Mutating an antibody Fv against pyridoxamine 5'-phosphate oxidase

The target is pyridoxamine 5'-phosphate oxidase from Actinomycetes: MDLDQARDVLRSQHRAVFSAMKSDGTPSMSPVLVALDDNGDVLVSTRATAYKTKQVQRDPRVWLCVLPDSFFGRWIQIAGTATVVPLPEAMDLLVAYYRTISGEHPDWNEYRASMEREQRVVLRIALTGAGPDRTG

The starting Fv, with VH and VL each numbered sequentially: VH: EVQLVQSGAEVKKPGASVKVSCKASGYSFKYSNMHWVRQAPGQGLEWIGYIRPKDGSTTYRRKFQGRVTMTADTSTSTVYMELSSLRSEDTAVYYCARNLSIEFRLPYWGQGTLVTVSS VL: DVQVTQSPSSLSASVGDRVTITCRSSQSLYNWQEDDALSWYLHKPGKAPQLLIYEAEFRASGVPDRFSGSGSGTDFTLTISSLQPEDFATYYCQQYYSFPWTFGQGTKVEIK

Predicted structure:
């Protein structure tokens, strides 16, 4: 699967399992929501102090299993390299992330305030590989 | 601005059913979940369940399973909760409450609907 | 099911007092988003519940800074630093770690 085919899936599927390297060399795995940005990178919203953030800062290699909405739907696997984008630079990405997944927020000023309050960052993932494409 | 407006108070006999409505405005109806919470006289808050208007999927607390049905009408931005086989202990104020999409907190609540079940 | 238990069930206090309410969960509420999945609500008779604190520590929009939340894992605290006349109400903690969502029994804060 080439990366543009993977990006087509990412435009409509936001549920994923995120994997990064733990300090002991074993993988972590946890659910996340993902959004594809206009540059073809995958965005994950998390806290500056989150374990995911610390893992990526130590070792930027990440993997995603992008899941379908239904149990027997299409899924794909993505490999990528993550960069931590902090505030204030993250703010426009956090807005785009929410808009892509959820549509318009009823109070964008409160959304921006909550991102600052929570010290949110964006994990920006440049895709390095994709596949296999499977169903079931 | 998000507003949740519920239907008016109901008086019912044991064994009957009640259907409470919750109309949402000022927000994208399908990208949020509607929860129902009740408070019986002298009691605390009790979560009943929720509905996802996007696909109509529901999750109910086990004690209400088989007696509660939640539905959504996207054309009117209204969610309904129907509770059947009413008992006197179902007398309560019933609230609808809404989380924002991927946020799992309840900042928006309806005004409440008193349902009284009496002989 | 995850249970949350509040203490005390009621208390009497005067305007200006510092009030502390605790909430204990039957299991850790630290979730996959790396947040503690606990909220605090204020409820007055005849009014809808009002969200005060979410993710154990963050004040909701419009909530005065005299309200603060703390704790992690299984043990959580709501503090009102200087009680005001409008704060006489029943307070509930609520877990949203897993379904069914559950509320504590409530803590009624009454005027002394």
């Amino acid at each position: 699967m080439d990366l543009d085919q993977a990006r087509d899936v990412l435009r409509s599927q936001h549920r994923a399992v995120f994997s990064a390297m733990k300090s002991d060399g074993t993988p972590s795995m946890s659910p996340v929501l993902v959004a594809l940005d206009d540059n073809g990178d995958v965005l994950v919203s998390t806290r500056a102090t989150a374990y995911k953030t610390k893992q990526v800062q130590r070792d930027p290699r990440v993997w995603l299993c992008v899941l379908p909405d239904s149990f027997f739907g299409r899924w794909i696997q993505i490999a990528g390299t993550a960069t931590v984008v902090p505030l204030p630079e993250a703010m426009d990405l956090l807005v785009a992330y929410y808009r892509t997944i959820s549509g318009e927020h009823p109070d964008w000023n409160e959304y921006r305030a909550s991102m600052e309050r929570e010290q949110r960052v964006v994990l920006r993932i440049a895709l390095t590989g994709a596949g296999p494409d499977r169903t079931g | 601005e998000v507003q949740l407006v519920q239907s008016g108070a109901e008086v019912k006999k044991p064994g009957a059913s009640v259907k409470v409505s919750c109309k949402a405005s000022g927000y994208s109806f399908k990208y949020s979940n509607m929860h129902w919470v009740r408070q019986a006289p002298g009691q605390g808050l009790e979560w009943i369940g929720y509905i996802r208007p996007k696909d109509g999927s529901t999750t109910y607390r086990r004690k209400f399973q088989g007696r509660v049905t939640m539905t959504a009408d996207t054309s009117t931005s209204t969610v309904y909760m129907e509770l059947s086989s009413l008992r006197s202990e179902d007398t309560a104020v019933y609230y609808c409450a809404r989380n924002l999409s991927i946020e799992f907190r309840l900042p928006y609540w309806g005004q409440g609907t008193l349902v009284t079940v009496s002989s | 099911d995850v249970q949350v238990t509040q203490s005390p069930s009621s208390l009497s206090a005067s305007v200006g007092d510092r009030v502390t309410i605790t909430c204990r969960s039957s299991q850790s509420l630290y979730n996959w988003q790396e947040d503690d999945a606990l909220s605090w609500y204020l409820h007055k008779p005849g009014k809808a519940p009002q969200l005060l604190i979410y993710e154990a520590e963050f004040r909701a929009s419009g909530v005065p800074d005299r309200f603060s939340g703390s704790g992690s894992g299984t043990d959580f605290t709501l503090t009102i630093s200087s009680l005001q006349p409008e704060d006489f109400a029943t307070y509930y903690c609520q877990q949203y770690y897993s379904f069914p969502w559950t509320f504590g029994q409530g803590t009624k804060v009454e005027i002394k």

Every structure and binding effect described here is a computed prediction, and nothing has been measured.

The first mutant changes S to D at VH position 101 and I to G at VH position 102. It heavily underperforms the starting Fv in silico. In CDR-H3, S101 originally hydrogen bonds to target S102, while I102 rests against target L33, Y97 and Y98. Glycine probably leaves that hydrophobic patch uncovered, and aspartate adds a charge beside it. The mutant cannot be placed reliably on the target, so the starting Fv remains the parent sequence, the best design so far and the base for the next mutant.

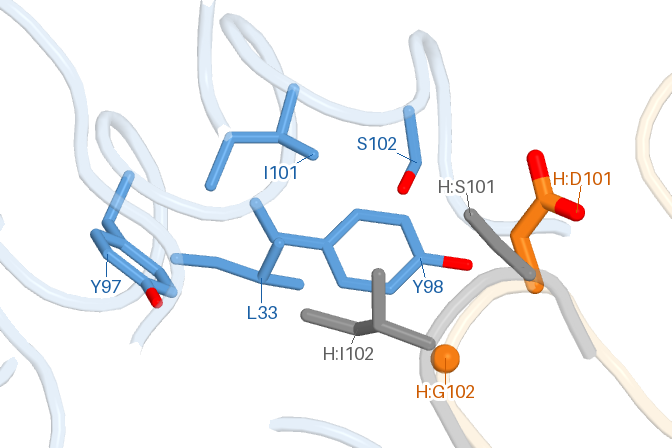
VH S101D and I102G near target L33, Y97, Y98 and S102, with old side chains gray, new ones orange and target residues blue. The close-ups each come from a single predicted structure, whose polar contacts are dashed; some don't hold up in repeat predictions, and the text doesn't count them.

The next mutant combines R to Y at VH position 52, E to L at VH position 103 and F to R at VL position 58. Predicted binding is greatly reduced. VH R52 sits near the like charge of target R15, VH E103 only grazes the target, and VL F58 lies against target R47, R117 and E118. The new contacts are uncertain, but an arginine beside two target arginines could be repelled, outweighing any relief near target R15.

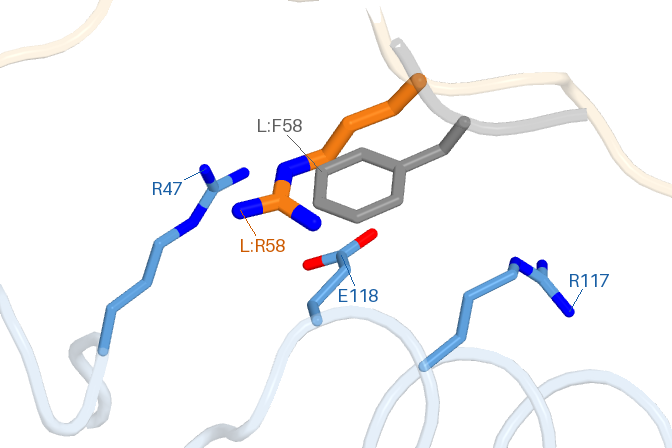
VL F58R beside target R47, R117 and E118.

Changing D to Q at VL position 35 and Y to L at VL position 54 is computed to be strongly unfavorable. In the parent sequence, VL D35 forms salt bridges with target R47 and R120, and the framework residue VL Y54 hydrogen bonds to target R117 and E118. No dependable complex emerges. Glutamine lacks the charge and leucine the hydroxyl, so either loss could be responsible.

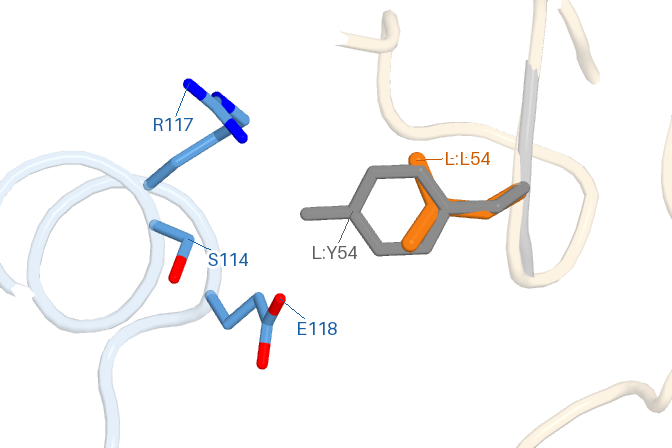
VL Y54L, overlaid on the pose of the parent sequence, with target S114, R117 and E118.

With G to I at VH position 26, Y to R at VH position 27 and E to T at VL position 34, the Fv comes out far behind in the prediction. VH Y27 normally leans on target P106, which VH G26 just brushes. VL E34 hydrogen bonds to the backbone of target Y51 and K52 and pairs with the K52 charge. Threonine is probably too short to do this and is also neutral, although the mutant's uncertain placement leaves the cause open.

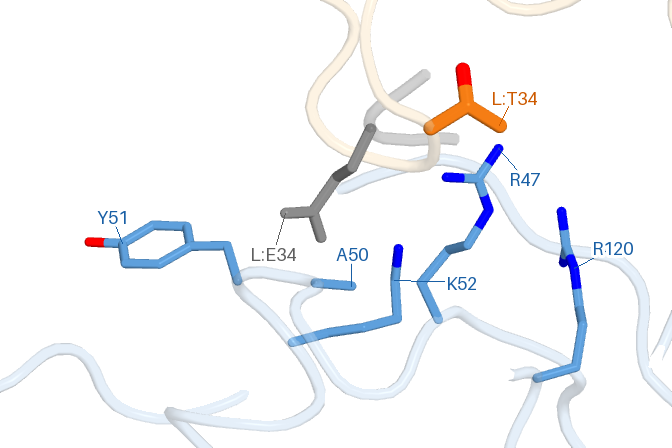
VL E34T among target R47, A50, Y51, K52 and R120.

Next come I to L at VH position 102 and F to L at VL position 58. The pair underperforms by a wide margin in silico, with no trustworthy bound structure. Both side chains stay hydrophobic, so shape may matter, either where VH I102 meets target L33, Y97 and Y98 or where the flat ring of VL F58 meets target R47 and R117.

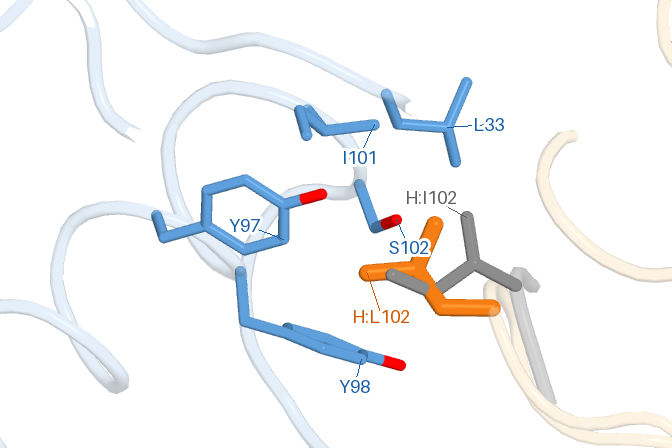
VH I102L facing target L33, Y97 and Y98.

Another mutant carries I to M at VH position 102, Y to L at VL position 54 and F to V at VL position 58. Predicted binding is sharply reduced, and the new contacts cannot be assigned. Both VL rings that lie against target E118 are gone, along with the tyrosine hydroxyl. Smaller aliphatic groups plausibly cover that helix less well, while the effect of methionine cannot be separated out.

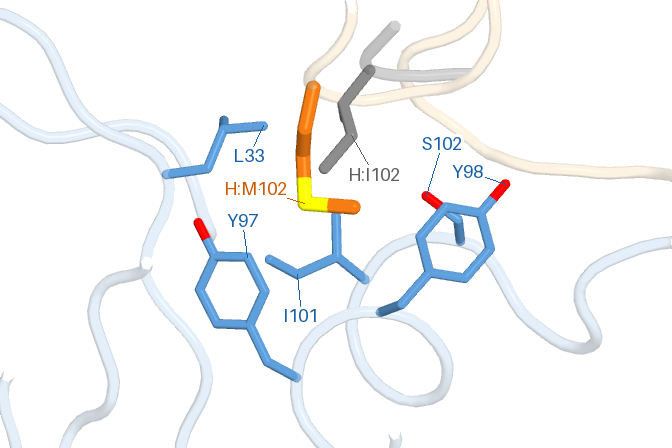
VH I102M facing target L33, Y97 and Y98.

Three VL mutations, E to R at position 34, Y to D at position 54 and R to Q at position 59, are together computed to be highly unfavorable. Although no reliable arrangement is found, charge offers a likely explanation. Arginine replaces the partner of target K52 with a like charge, and aspartate brings an acid toward target E118. VL R59 has only a glancing contact with target R117 to lose.

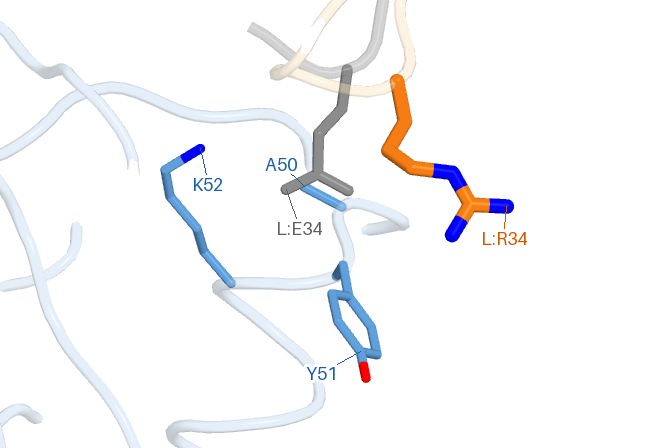
VL E34R, overlaid on the pose of the parent sequence, with target A50, Y51 and K52.

The mutant with Y to N at VH position 31 and E to S at VL position 55 comes out ahead in the prediction. Where VH Y31 simply rests on target S102, asparagine hydrogen bonds to that residue's backbone. VL E55 sits close to another acid, target E118, whereas serine makes no lasting contact. The added bond, the relieved repulsion or both may account for the gain. This mutant becomes the parent sequence.

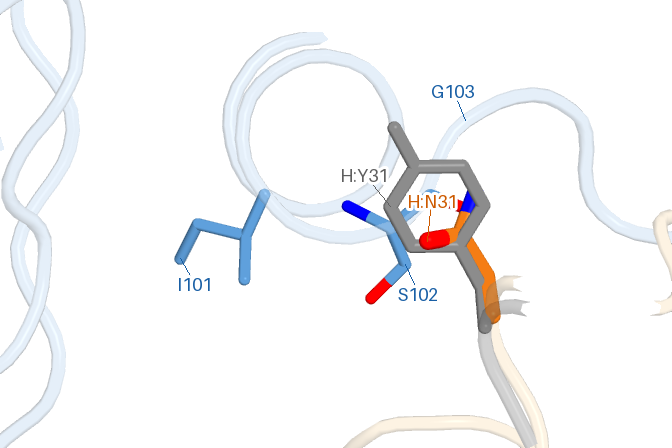
VH Y31N beside target I101, S102 and G103.

Changing E to W at VL position 34 and F to Y at VL position 58 leaves predicted binding far weaker, with no well-defined complex. Tryptophan cannot reproduce the glutamate's salt bridge with target K52. Tyrosine keeps a ring for target R47, R117 and E118, but its extra hydroxyl may carry a cost of its own.

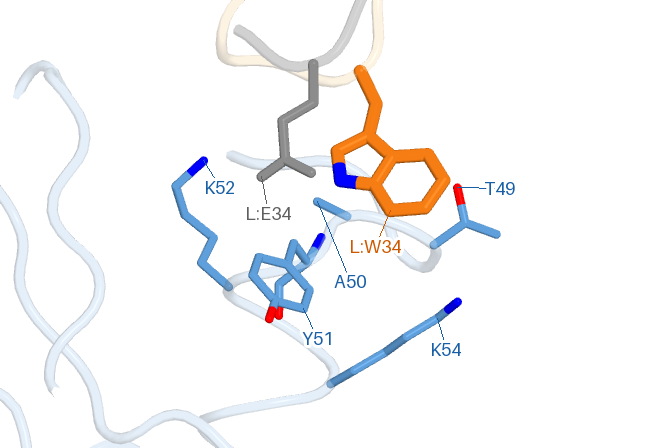
VL E34W near target A50, Y51, K52 and K54.

With N to H at VH position 31 and D to E at VL position 35, predicted binding is essentially unchanged. Histidine lies against target S102 in place of the asparagine's backbone hydrogen bond. The longer acid keeps the salt bridge to target R120 but trades the one to target R47 for packing. Retaining the charge may be why this is tolerated. Neither mutation is carried forward.

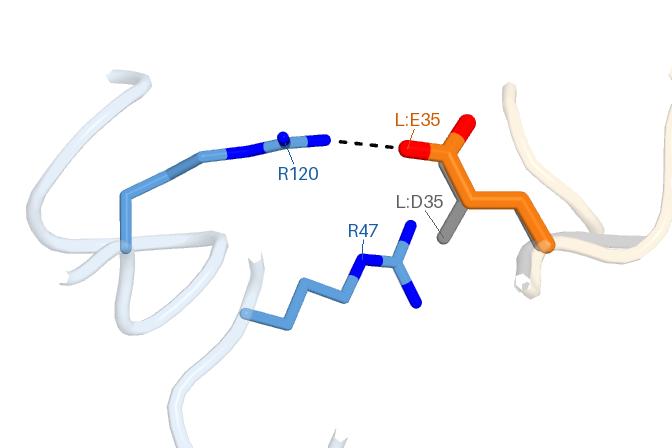
VL D35E with target R47 and R120.

In VH, S to P at position 101, I to L at position 102 and P to G at position 107 together outperform the parent sequence in silico. Proline gives up the serine's hydrogen bond to target S102 but stays against that residue, and its backbone now bonds to target Y98. Leucine covers target L33 and Y98, though no longer Y97. VH position 107 has no stable contact before or after, so any effect there may come through the shape of CDR-H3. All three mutations are kept. Leucine is evidently acceptable in this loop, which casts suspicion on VL F58L in the earlier pairing without proving it responsible.

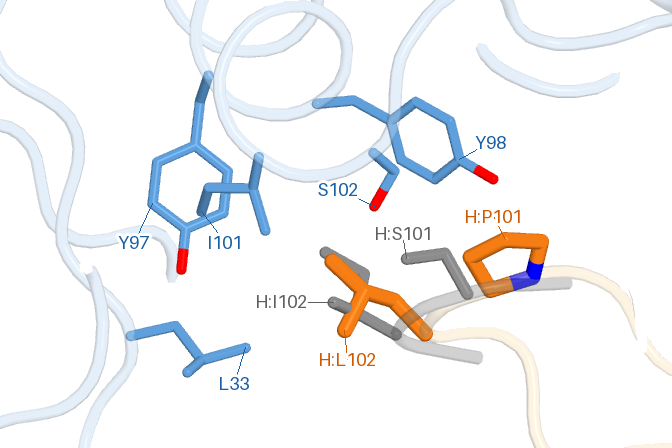
VH S101P and I102L with target L33, Y97, Y98 and S102.

The combination of N to Y at VH position 33 and P to A at VH position 53 is computed to be favorable. Neither position touches the target consistently, before or after, so direct contacts do not explain the result. An indirect effect on the conformation of CDR-H1 or CDR-H2 is possible. Both mutations join the parent sequence.

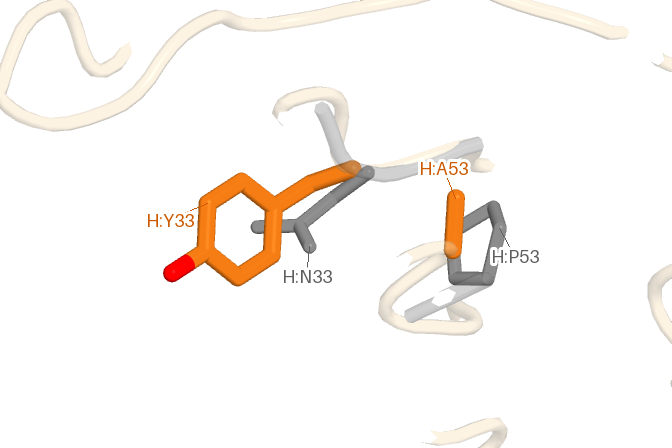
VH N33Y and P53A, with no target residue near enough to draw.

Mutating Y to T at VH position 27 and Y to F at VL position 30 leaves the Fv about level in the prediction. Threonine largely lets go of target P106, but neighboring VH S28 takes up the contact. Phenylalanine settles against target Y51, which the tyrosine only skims, while VL D35 loses its salt bridge to target R120. The gains and losses seem to cancel, and the parent sequence is retained.

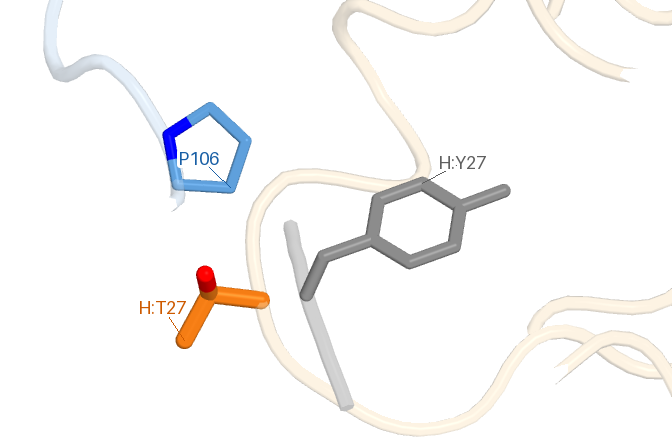
VH Y27T beside target P106.

A mutant with R to W at VH position 98 and P to V at VH position 101 underperforms in silico. Tryptophan loses the arginine's faint contact with target P106. Valine sits only loosely near target Y98, I101 and S102, without the proline's backbone hydrogen bond, and VL W32 comes away from target L33. New packing of VH V2 against target P106 and VH L102 against target Y97 apparently does not compensate. The mutations are dropped.

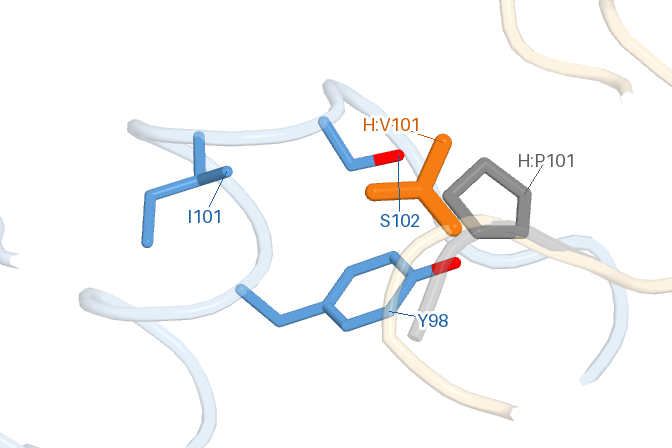
VH P101V near target Y98, I101 and S102.

Combining R to S at VH position 105, Y to D at VL position 54 and R to F at VL position 59 puts the Fv far behind in the prediction. In the parent sequence, VH R105 forms a salt bridge with target E118, VL Y54 hydrogen bonds to target R117 and E118, and the backbone of VL R59 bonds to target R117. The mutant's placement is unresolved, but removing a positive partner of target E118 while adding an acid nearby is likely to be costly.

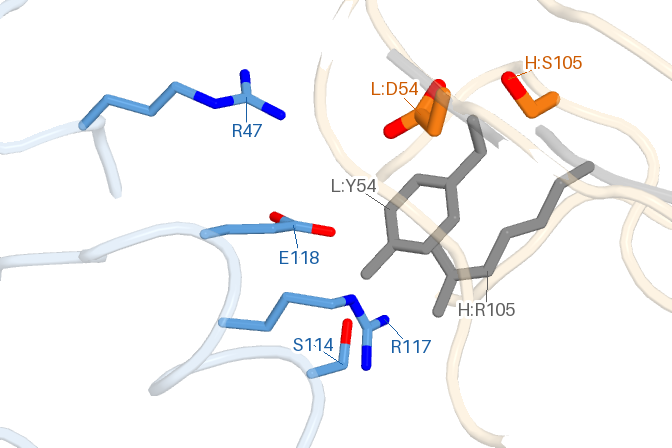
VH R105S and VL Y54D with target R47, S114, R117 and E118.

The best design overall carries VH Y31N, N33Y, P53A, S101P, I102L and P107G together with VL E55S. Its predicted binding is greatly improved over the starting Fv, and its interface is modelled with confidence.

Its sequence is: VH: EVQLVQSGAEVKKPGASVKVSCKASGYSFKNSYMHWVRQAPGQGLEWIGYIRAKDGSTTYRRKFQGRVTMTADTSTSTVYMELSSLRSEDTAVYYCARNLPLEFRLGYWGQGTLVTVSS VL: DVQVTQSPSSLSASVGDRVTITCRSSQSLYNWQEDDALSWYLHKPGKAPQLLIYSAEFRASGVPDRFSGSGSGTDFTLTISSLQPEDFATYYCQQYYSFPWTFGQGTKVEIK

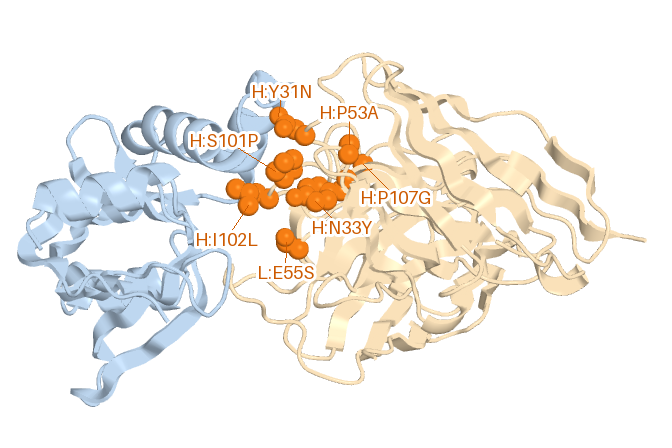
The whole final complex, with the target pale blue, the Fv pale orange and side chains that differ from the start as orange spheres.

Against this target, the predictions favor acids facing the basic residues: VL E34 for target K52 and the adjoining backbone, aspartate or glutamate at VL position 35 for target R120, and VL E57 for target R47. Around target R117 and E118, they favor the aromatic VL Y54 and F58, a positive VH R105 and a small neutral residue at VL position 55. In CDR-H3, they favor proline at position 101 followed by a hydrophobic residue such as leucine against target L33 and Y98. VL W32 covers target P31 to L33, and VH Y27 and L100 meet target P106, although VH positions 27 and 31 both allow some variation.

The changes to avoid are those that remove or reverse the charge at VL positions 34 and 35, bring an acid toward target E118, replace VL Y54 or F58, or strip the side chain from VH position 102. Because every mutant combines several mutations, each of these predicted preferences is an inference from groups of changes.